# The Lys54–Glu91 helical face of a Helicobacter DUF1104 protein: contacts of a nanobody

An aspartate on one of the target's helices sat within reach of a pair of binder arginines, and much of this review turns on the acidic residues around it. The target was a DUF1104 domain-containing protein from Helicobacter, and the binder was a nanobody. Every structure and every binding outcome below was computed; none has been tested at the bench.

Target sequence: MFKRIFFVLVIFMGIAEAKDFLKVLDAMQLTQKERVAIKVVLEDYHQERKVYYKNINRTEELMFSELFQGRVVDFEKYKAILEEINEDYVEAQIKFYKLLSKKLGKERMQQLAQEMLK

Starting nanobody: QVQLVESGGGSVQAGGSLRLSCAASGSTLSDYGLGWFRQAPGKEREGVAALVPVLGITYYADSVKGRFTVSLDNAKNTVYLQMNSLKPEDTALYYCAASKRPVVSGPNIERFDYWGQGTQVTVSA

Co-folded model of the target and the binder:
């Protein structure tokens, strides 16, 4: 019962982040050639996001489960775990932007940047 | 600081099963990200499976998903790889590895710090 409720709340956090960048990129009306050129880059980044949210959601699930059970929670442990997960994700984000820039080229990257700055 | 020793390798016919073991000394494996890797002759070492004991989650390469299962026995300080429905393509030297980081994002070779010497698995047609 509690795992189902907790799982639902965690899913909503992941959906919100995906709307900012990937939605803009999808709306740019890339040509088929451009989509082929970045296919692997997009697939790799999608997998990195799935792993990120899986690790984050599980960490929070464990922490809230301990709180609900009335246990004394080691918050420094959970802080360290969350910091490691976020560090890996930041590296994955930067790698993604670098590879995307290389594959799409200057004009499309300027278009993307203009839309993100709005 | 942690020493890893693999065992359980051998020869088996296609469709068979093997269970690899990786016993650790020097440190408690549940504090580490854990992984299994393999290297076939003439190929680069590739990730097979990862286990994140602190989170209780696992990751698998697509080529082994559904056939291989990674697990940890805390009492024996031993990580296992159960390999079912083996194929000739699974023939390789198998390594266990541990990451200083308790959380890994998969069996990514660059994240693992301690390595065993490997155990050979040979699957004949």
């Amino acid at each position: 019962m509690f795992k189902r409720i907790f799982f639902v709340l965690v899913i909503f956090m992941g959906i919100a982040e995906a709307k900012d960048f990937l939605k803009v990129l999808d709306a740019m009306q890339l040509t088929q050639k451009e989509r082929v050129a970045i296919k692997v880059v997009l697939e790799d980044y999608h997998q990195e996001r799935k792993v990120y949210y899986k690790n984050i959601n599980r960490t929070e699930e464990l922490m809230f489960s301990e709180l609900f059970q009335g246990r004394v929670v080691d918050f420094e442990k959970y802080k360290a775990i969350l910091e490691e997960i976020n560090e890996d994700y930041v590296e994955a984000q930067i790698k993604f932007y670098k590879l995307l820039s290389k594959k799409l080229g200057k004009e499309r990257m300027q278009q993307l940047a203009q839309e993100m700055l709005k | 600081q942690v020493q890893l020793v693999e065992s359980g390798g051998g020869s088996v016919q296609a469709g068979g099963s093997l269970r690899l073991s990786c016993a650790a000394s020097g440190s408690t494996l549940s504090d580490y990200g854990l992984g299994w890797f393999r290297q076939a002759p003439g190929k680069e070492r590739e990730g097979v499976a990862a286990l994140v004991p602190v989170l209780g989650i696992t990751y698998y390469a697509d080529s082994v998903k559904g056939r291989f299962t990674v697990s940890l026995d805390n009492a024996k300080n031993t990580v296992y790889l159960q390999m079912n429905s083996l194929k000739p393509e699974d023939t390789a030297l198998y390594y266990c590895a541990a990451s200083k980081r308790p959380v890994v994002s998969g069996p990514n070779i660059e994240r693992f710090d301690y390595w065993g010497q490997g155990t050979q698995v040979t699957v004949s047609a």

Residues are numbered sequentially along each chain, not by an antibody scheme.

The aspartate was Asp88. In the starting model, binder Arg101 and Arg111, both in CDR3, formed salt bridges with it; Arg101 also reached target Glu87, and Arg111 reached Glu91. Nearby, CDR3 residues Pro102 and Val103 lay against the target's Glu84, Ile81 and Ile85. CDR2 covered the other side, around target Val51, Lys54, Asn55 and Arg58.

## The CDR2 side: Lys54, Asn55 and Arg58

The first candidate carried L55F and E110D. Leu55, in CDR2, packed against target Asn55, Arg58 and Thr59, and its backbone hydrogen-bonded to Arg58. Glu110, in CDR3, had no steady contact. L55F with E110D — predicted effect: strongly unfavorable for binding. The starting design remained the current lead. The model gave no reliable placement for the new side chains; a bulkier, stiffer aromatic ring may have suited leucine's place poorly.

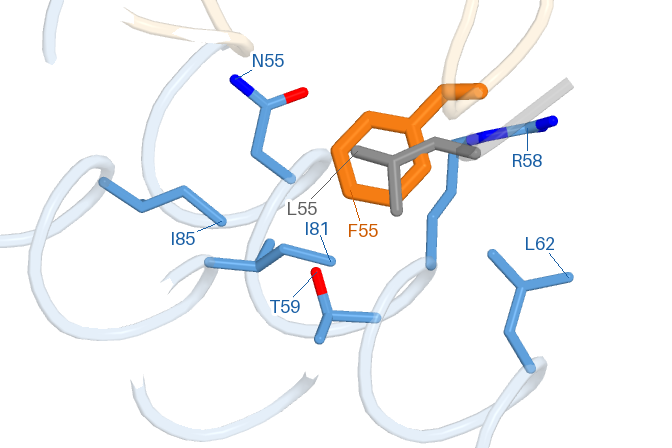
Close-up of L55F, old side chain gray and new one orange, with target residues Asn55, Arg58, Thr59, Leu62, Ile81 and Ile85 in blue. The close-ups each come from a single predicted structure, whose polar contacts are dashed; the text counts only contacts that most of the models share.

The next candidate paired D31T with I57F. Asp31, in CDR1, made no steady contact, while Ile57, in CDR2, packed on target Lys54 and Arg58. Mutant: D31T with I57F; predicted classification: affinity-reducing. The lead was unchanged. No dependable pose emerged, so the contacts could not say which replacement mattered.

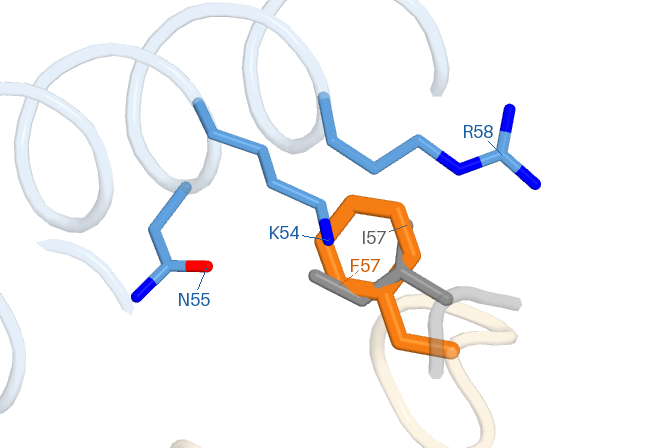
Close-up of I57F beside target residues Lys54, Asn55 and Arg58.

I57F returned with a different partner, G33A. Gly33, in CDR1, had no steady contact, and Ile57 still lay on Lys54 and Arg58. If the binder underwent G33A and I57F, its complex with the target was predicted to form less readily, and the pair was set aside. The new contacts were again unresolved. Alanine allows less backbone freedom than glycine, which may have disturbed the loop, though I57F could equally have been responsible.

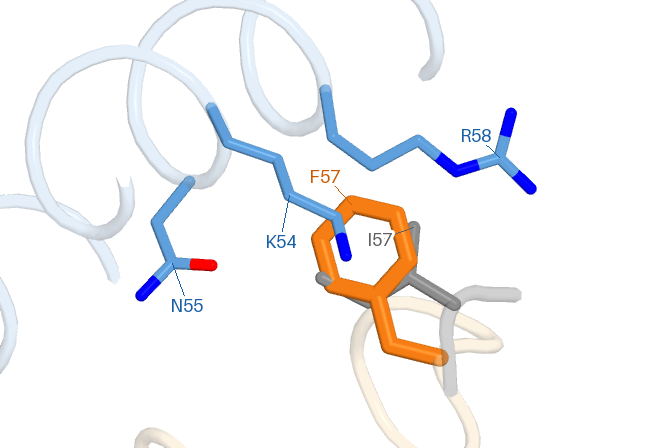
Close-up of I57F, here combined with G33A, near target residues Lys54, Asn55 and Arg58.

Another candidate joined I57F to T58A. Alongside Ile57's packing, neighboring Thr58 offered a backbone hydrogen bond to target Lys54. The binder bearing I57F and T58A was predicted to engage the target much less tightly than the current lead did, so neither replacement was kept. No trustworthy pose was available. The lost threonine side chain was not the group making that hydrogen bond, so the known contacts left the size of the drop unexplained.

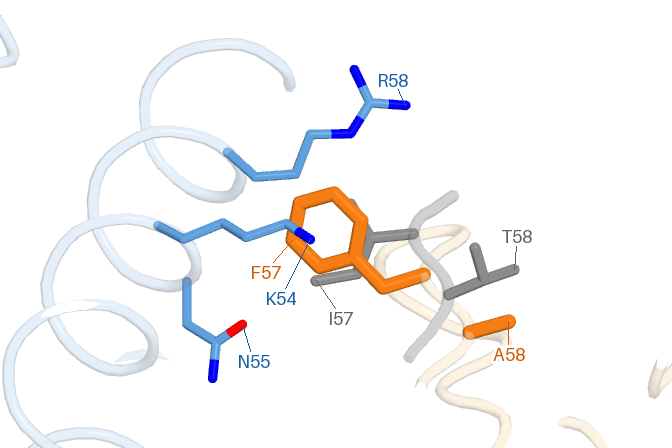
Close-up of I57F and T58A with target residues Lys54, Asn55 and Arg58.

## Across the groove: CDR2 with CDR3 at Glu84

This candidate combined L55F, T58E and P102A. It altered Leu55's packing on Asn55, Arg58 and Thr59, the position that bonded to Lys54 through its backbone, and Pro102, which rested on target Glu84. L55F, T58E and P102A — predicted effect: strongly unfavorable for binding. The starting design still led. With no settled pose, the cause stayed open; the phenylalanine at 55 was the feature shared with the first candidate, which was suggestive but no proof.

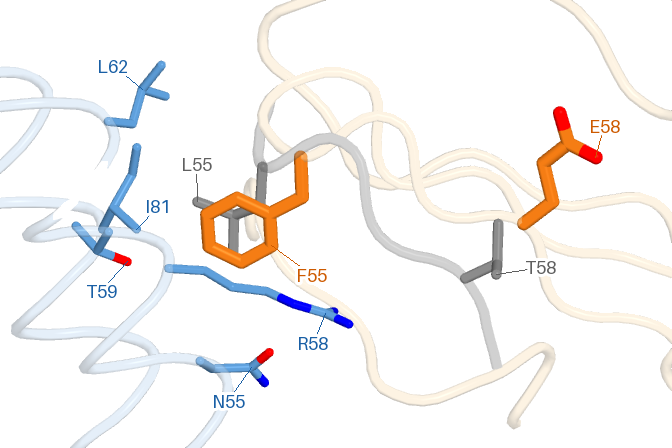
Close-up of L55F and T58E with target residues Asn55, Arg58, Thr59, Leu62 and Ile81.

Next came I57F, P102Q and G106S. Ile57 touched Lys54 and Arg58, Pro102 touched Glu84, and Gly106, in CDR3, had no steady contact. Mutant: I57F, P102Q and G106S; predicted classification: affinity-enhancing. All three were carried forward in a new lead. Phe57 kept the packing on Lys54 and Arg58, and Ser106 still touched nothing steadily. The backbones of Gln102 and Val103 now hydrogen-bonded to Glu84, while Thr58's bond to Lys54, Tyr59's packing on Val51 and Val103's packing on Ile81 were lost. Proline's ring limits backbone hydrogen bonding, so its removal may have helped, but the three replacements were not separated.

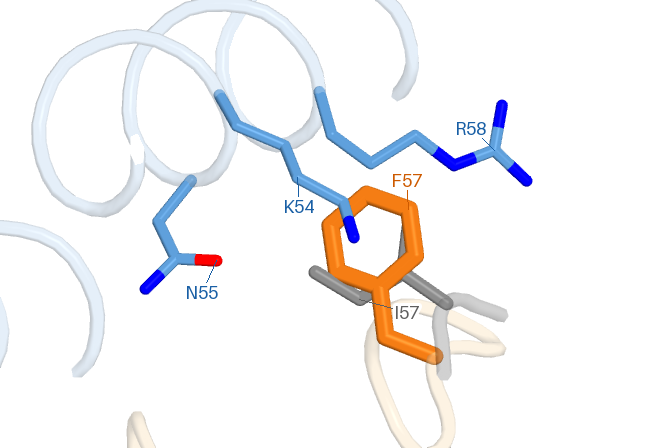
Close-up of I57F, here combined with P102Q and G106S, beside target residues Lys54, Asn55 and Arg58.

The following candidate tested L55R and R101E. In the current lead, Leu55 kept its original contacts. Arg101 packed on Glu84, hydrogen-bonded to that residue's backbone, and formed salt bridges with Glu87 and Asp88. If the binder underwent L55R and R101E, its complex was predicted to form far less readily, and the lead stood. No reliable new contacts could be read. Both replacements put like charges together, arginine near Arg58 and glutamate near the acidic residues, so repulsion was a plausible cause.

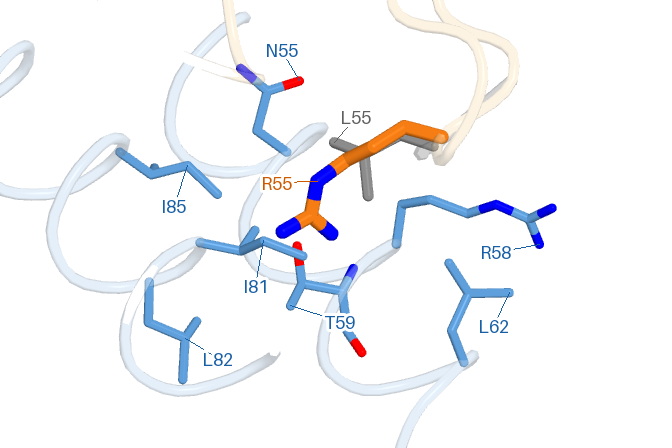
Close-up of L55R, laid onto the earlier design's pose, with target residues Asn55, Arg58, Thr59, Leu62, Ile81, Leu82 and Ile85.

L55I and Y59G were then tried together. Leu55 packed as before, and Tyr59, also in CDR2, hydrogen-bonded to target Asn55. The binder bearing L55I and Y59G was predicted to engage the target less tightly than the current lead did, so both were dropped. Ile55 held the backbone bond to Arg58 and packed on Asn55 and Leu62, but no longer on Arg58 or Thr59. Gly59 made no steady contact. Phe57 shifted from Arg58 toward Val51, and Arg101 exchanged its salt bridge with Asp88 for one with Glu91. Glycine has no side chain to replace tyrosine's hydrogen bond, a likely part of the loss.

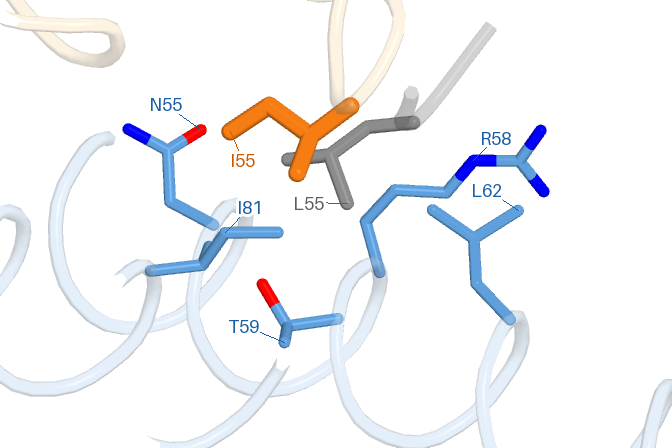
Close-up of L55I with target residues Asn55, Arg58, Thr59, Leu62 and Ile81.

Another candidate carried V54Y and R101E. Val54, in CDR2, packed on target Ile81, and Arg101 held its contacts with Glu84, Glu87 and Asp88. V54Y with R101E — predicted effect: strongly unfavorable for binding. The lead did not change. The pose was too uncertain to show where Tyr54 went; glutamate facing acidic residues again offered a reasonable explanation, without clearing V54Y.

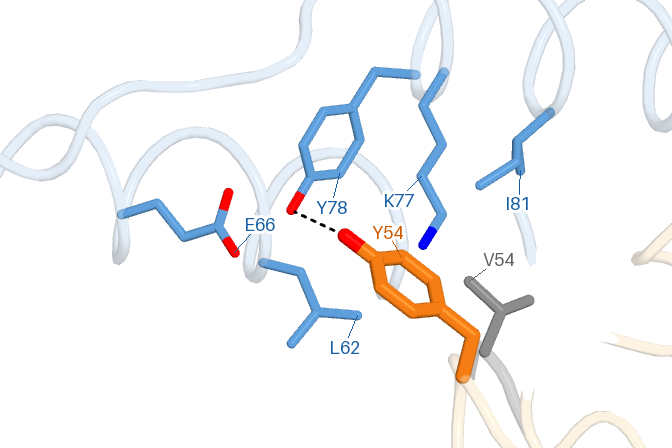
Close-up of V54Y with target residues Leu62, Glu66, Lys77, Tyr78 and Ile81.

## The Lys54 edge and the Lys77–Glu84 helix

D31T came back, now with F57L. Asp31 had no steady contact, and Phe57 packed on Lys54 and Arg58. Mutant: D31T with F57L; predicted classification: affinity-enhancing. The pair entered the current lead. Thr31 remained without steady contact and Leu57 kept both of phenylalanine's neighbors, while Tyr59 now packed on Val51 and Lys54. The smaller leucine may have left room for that tyrosine, although D31T was not tested apart from it.

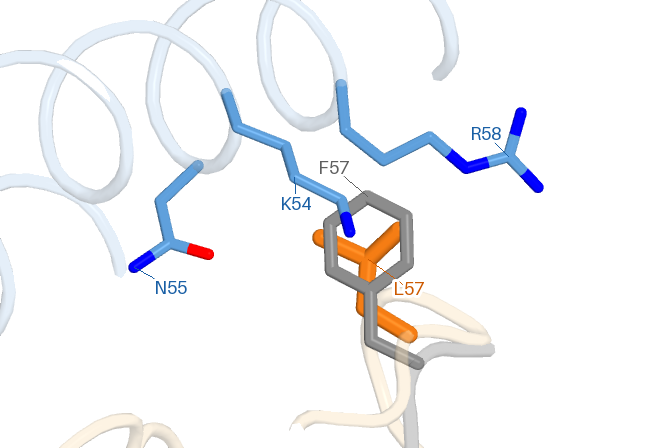
Close-up of F57L with target residues Lys54, Asn55 and Arg58.

The next pair was T58A and Q102Y. Thr58 made only slight contact with Lys54, and Gln102 offered a backbone hydrogen bond to Glu84. If the binder underwent T58A and Q102Y, its complex was predicted to form more readily, and both replacements became part of the lead. Ala58 kept the same faint touch. Tyr102 kept the backbone bond and packed on Lys77, Ala80, Ile81 and Glu84. Its large aromatic side chain, covering more surface than glutamine, was the likelier source of the gain.

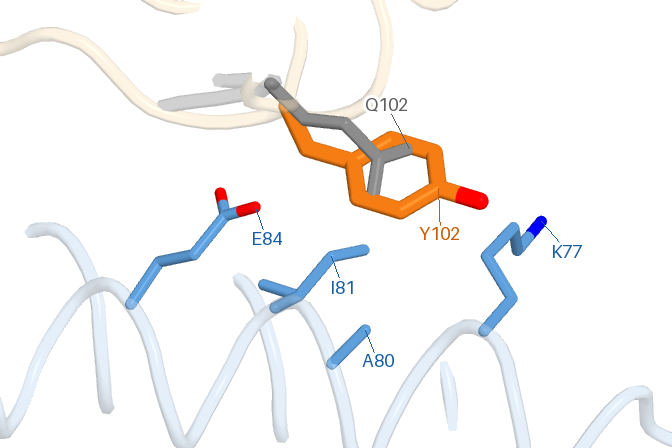
Close-up of Q102Y with target residues Lys77, Ala80, Ile81 and Glu84.

L57V, Y102R and S105L followed. Leu57 lay on Lys54 and Arg58, Tyr102 on the Lys77–Glu84 stretch, and Ser105, in CDR3, hydrogen-bonded to target Asn55. The binder bearing all three was predicted to engage the target far less tightly than the current lead did, so none was retained. Val57 touched only Arg58. Arg102 gained a salt bridge with Glu84 but lost Lys77, Ala80 and Ile81. Leu105 packed on Val51 and Asp88 without the bond to Asn55, and Arg101 moved from Glu84 onto Asp88. The added charge pairing may not have repaid the lost aromatic packing, though the other changes could also have contributed.

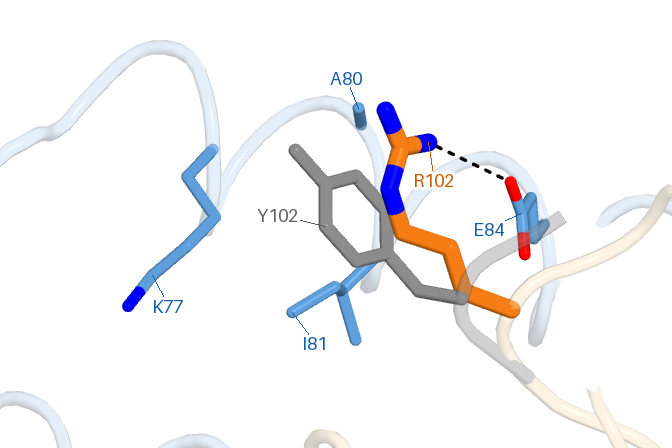
Close-up of Y102R with target residues Lys77, Ala80, Ile81 and Glu84.

## The acidic strip: Glu84 to Glu91

A further candidate combined Y59L and R111Y. Tyr59 packed on Val51 and Lys54 and hydrogen-bonded to Asn55; Arg111 bridged Asp88 and Glu91. Y59L with R111Y — predicted effect: strongly unfavorable for binding. The lead was retained. New contacts could not be assigned with confidence, but neutral tyrosine cannot replace arginine's salt bridges, nor can leucine form tyrosine's side-chain hydrogen bond.

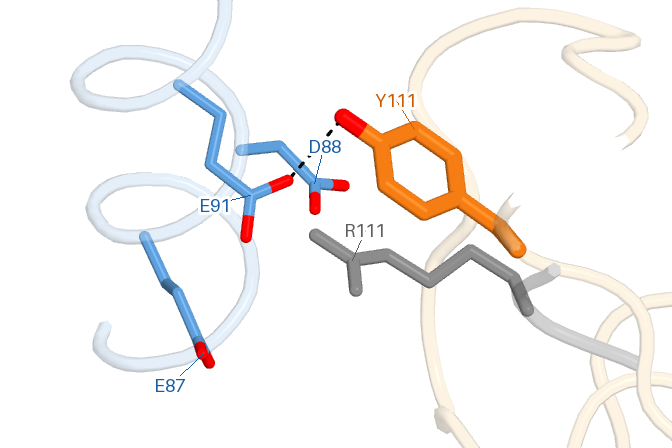
Close-up of R111Y with target residues Glu87, Asp88 and Glu91.

L55S, R101Y and S105T were introduced together. They affected Leu55's packing near Arg58, Arg101's grip on Glu84, Glu87 and Asp88, and Ser105's bond to Asn55. Mutant: L55S, R101Y and S105T; predicted classification: strongly affinity-reducing. The lead kept its place. The model did not resolve the new arrangement; losing arginine's positive charge beside the acidic residues was one probable contributor.

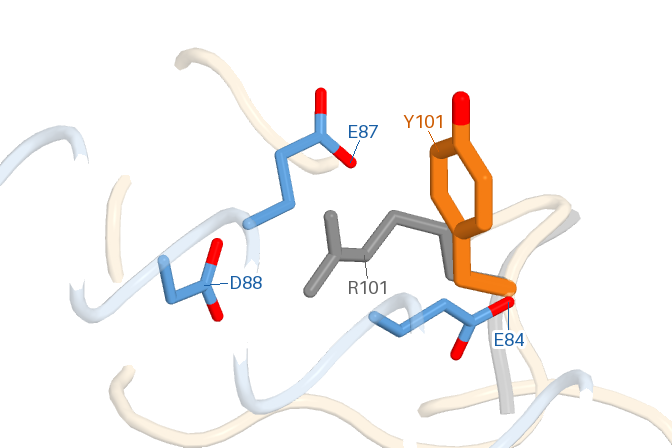
Close-up of R101Y, laid onto the earlier design's pose, with target residues Glu84, Glu87 and Asp88.

R101I and Y102P changed adjacent CDR3 residues. Arg101 held the acidic residues, while Tyr102 packed on Lys77, Ala80, Ile81 and Glu84 and used its backbone to bond with Glu84. If the binder underwent R101I and Y102P, its complex was predicted to form much less readily, and the replacements were rejected. No firm pose showed what took their place. Isoleucine carries no charge to pair with the acids, and proline lacks tyrosine's broad aromatic surface.

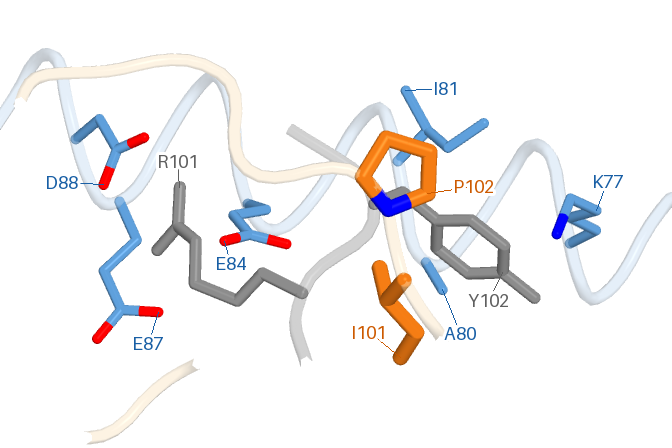
Close-up of R101I and Y102P with target residues Lys77, Ala80, Ile81, Glu84, Glu87 and Asp88.

## The whole interface

The overall best was therefore the lead formed when T58A and Q102Y were added. It differed from the starting nanobody by D31T, I57L, T58A, P102Y and G106S, and was predicted to bind far better.

Final design: QVQLVESGGGSVQAGGSLRLSCAASGSTLSTYGLGWFRQAPGKEREGVAALVPVLGLAYYADSVKGRFTVSLDNAKNTVYLQMNSLKPEDTALYYCAASKRYVVSSPNIERFDYWGQGTQVTVSA

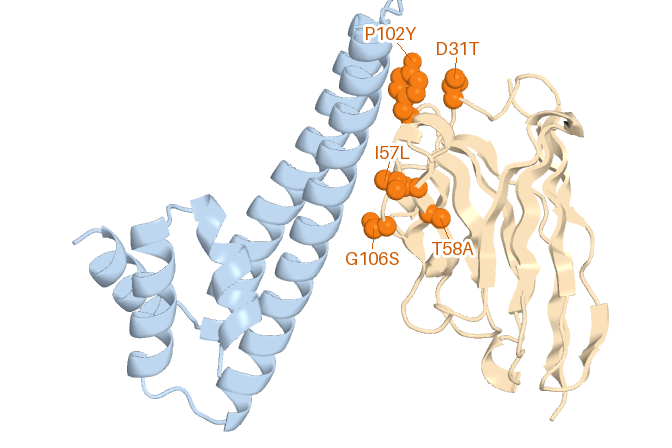
The whole final complex, target pale blue and binder pale orange, with side chains that differ from the start shown as orange spheres.

## What this target wants from a binder

The predictions favored arginine at binder positions 101 and 111, facing Glu84, Glu87, Asp88 and Glu91. Glutamate, tyrosine and isoleucine at 101, and tyrosine at 111, appeared only in weaker candidates, always with other replacements. Loss or reversal of positive charge here is best avoided.

At 102, a large aromatic side chain that can lie over Lys77, Ala80 and Ile81 looked most promising, with the backbone still bonding to Glu84. Arginine and proline there came with large predicted losses, though never alone.

In CDR2, leucine was favored at 55; phenylalanine, arginine, isoleucine and serine all came in losing combinations. Leucine at 57 suited Lys54 and Arg58, but phenylalanine's mixed record showed that its companions mattered. Tyrosine at 59 offered both packing and a hydrogen bond to Asn55, which glycine and leucine could not fully supply. Val54 on Ile81 and Ser105 on Asn55 also seemed worth keeping, on thinner evidence.

Threonine at 31, alanine at 58 and serine at 106 were tolerated in the final design, but their own contributions remain unknown. The first two had also appeared in losing candidates, so they are better treated as compatible choices than as sources of predicted affinity.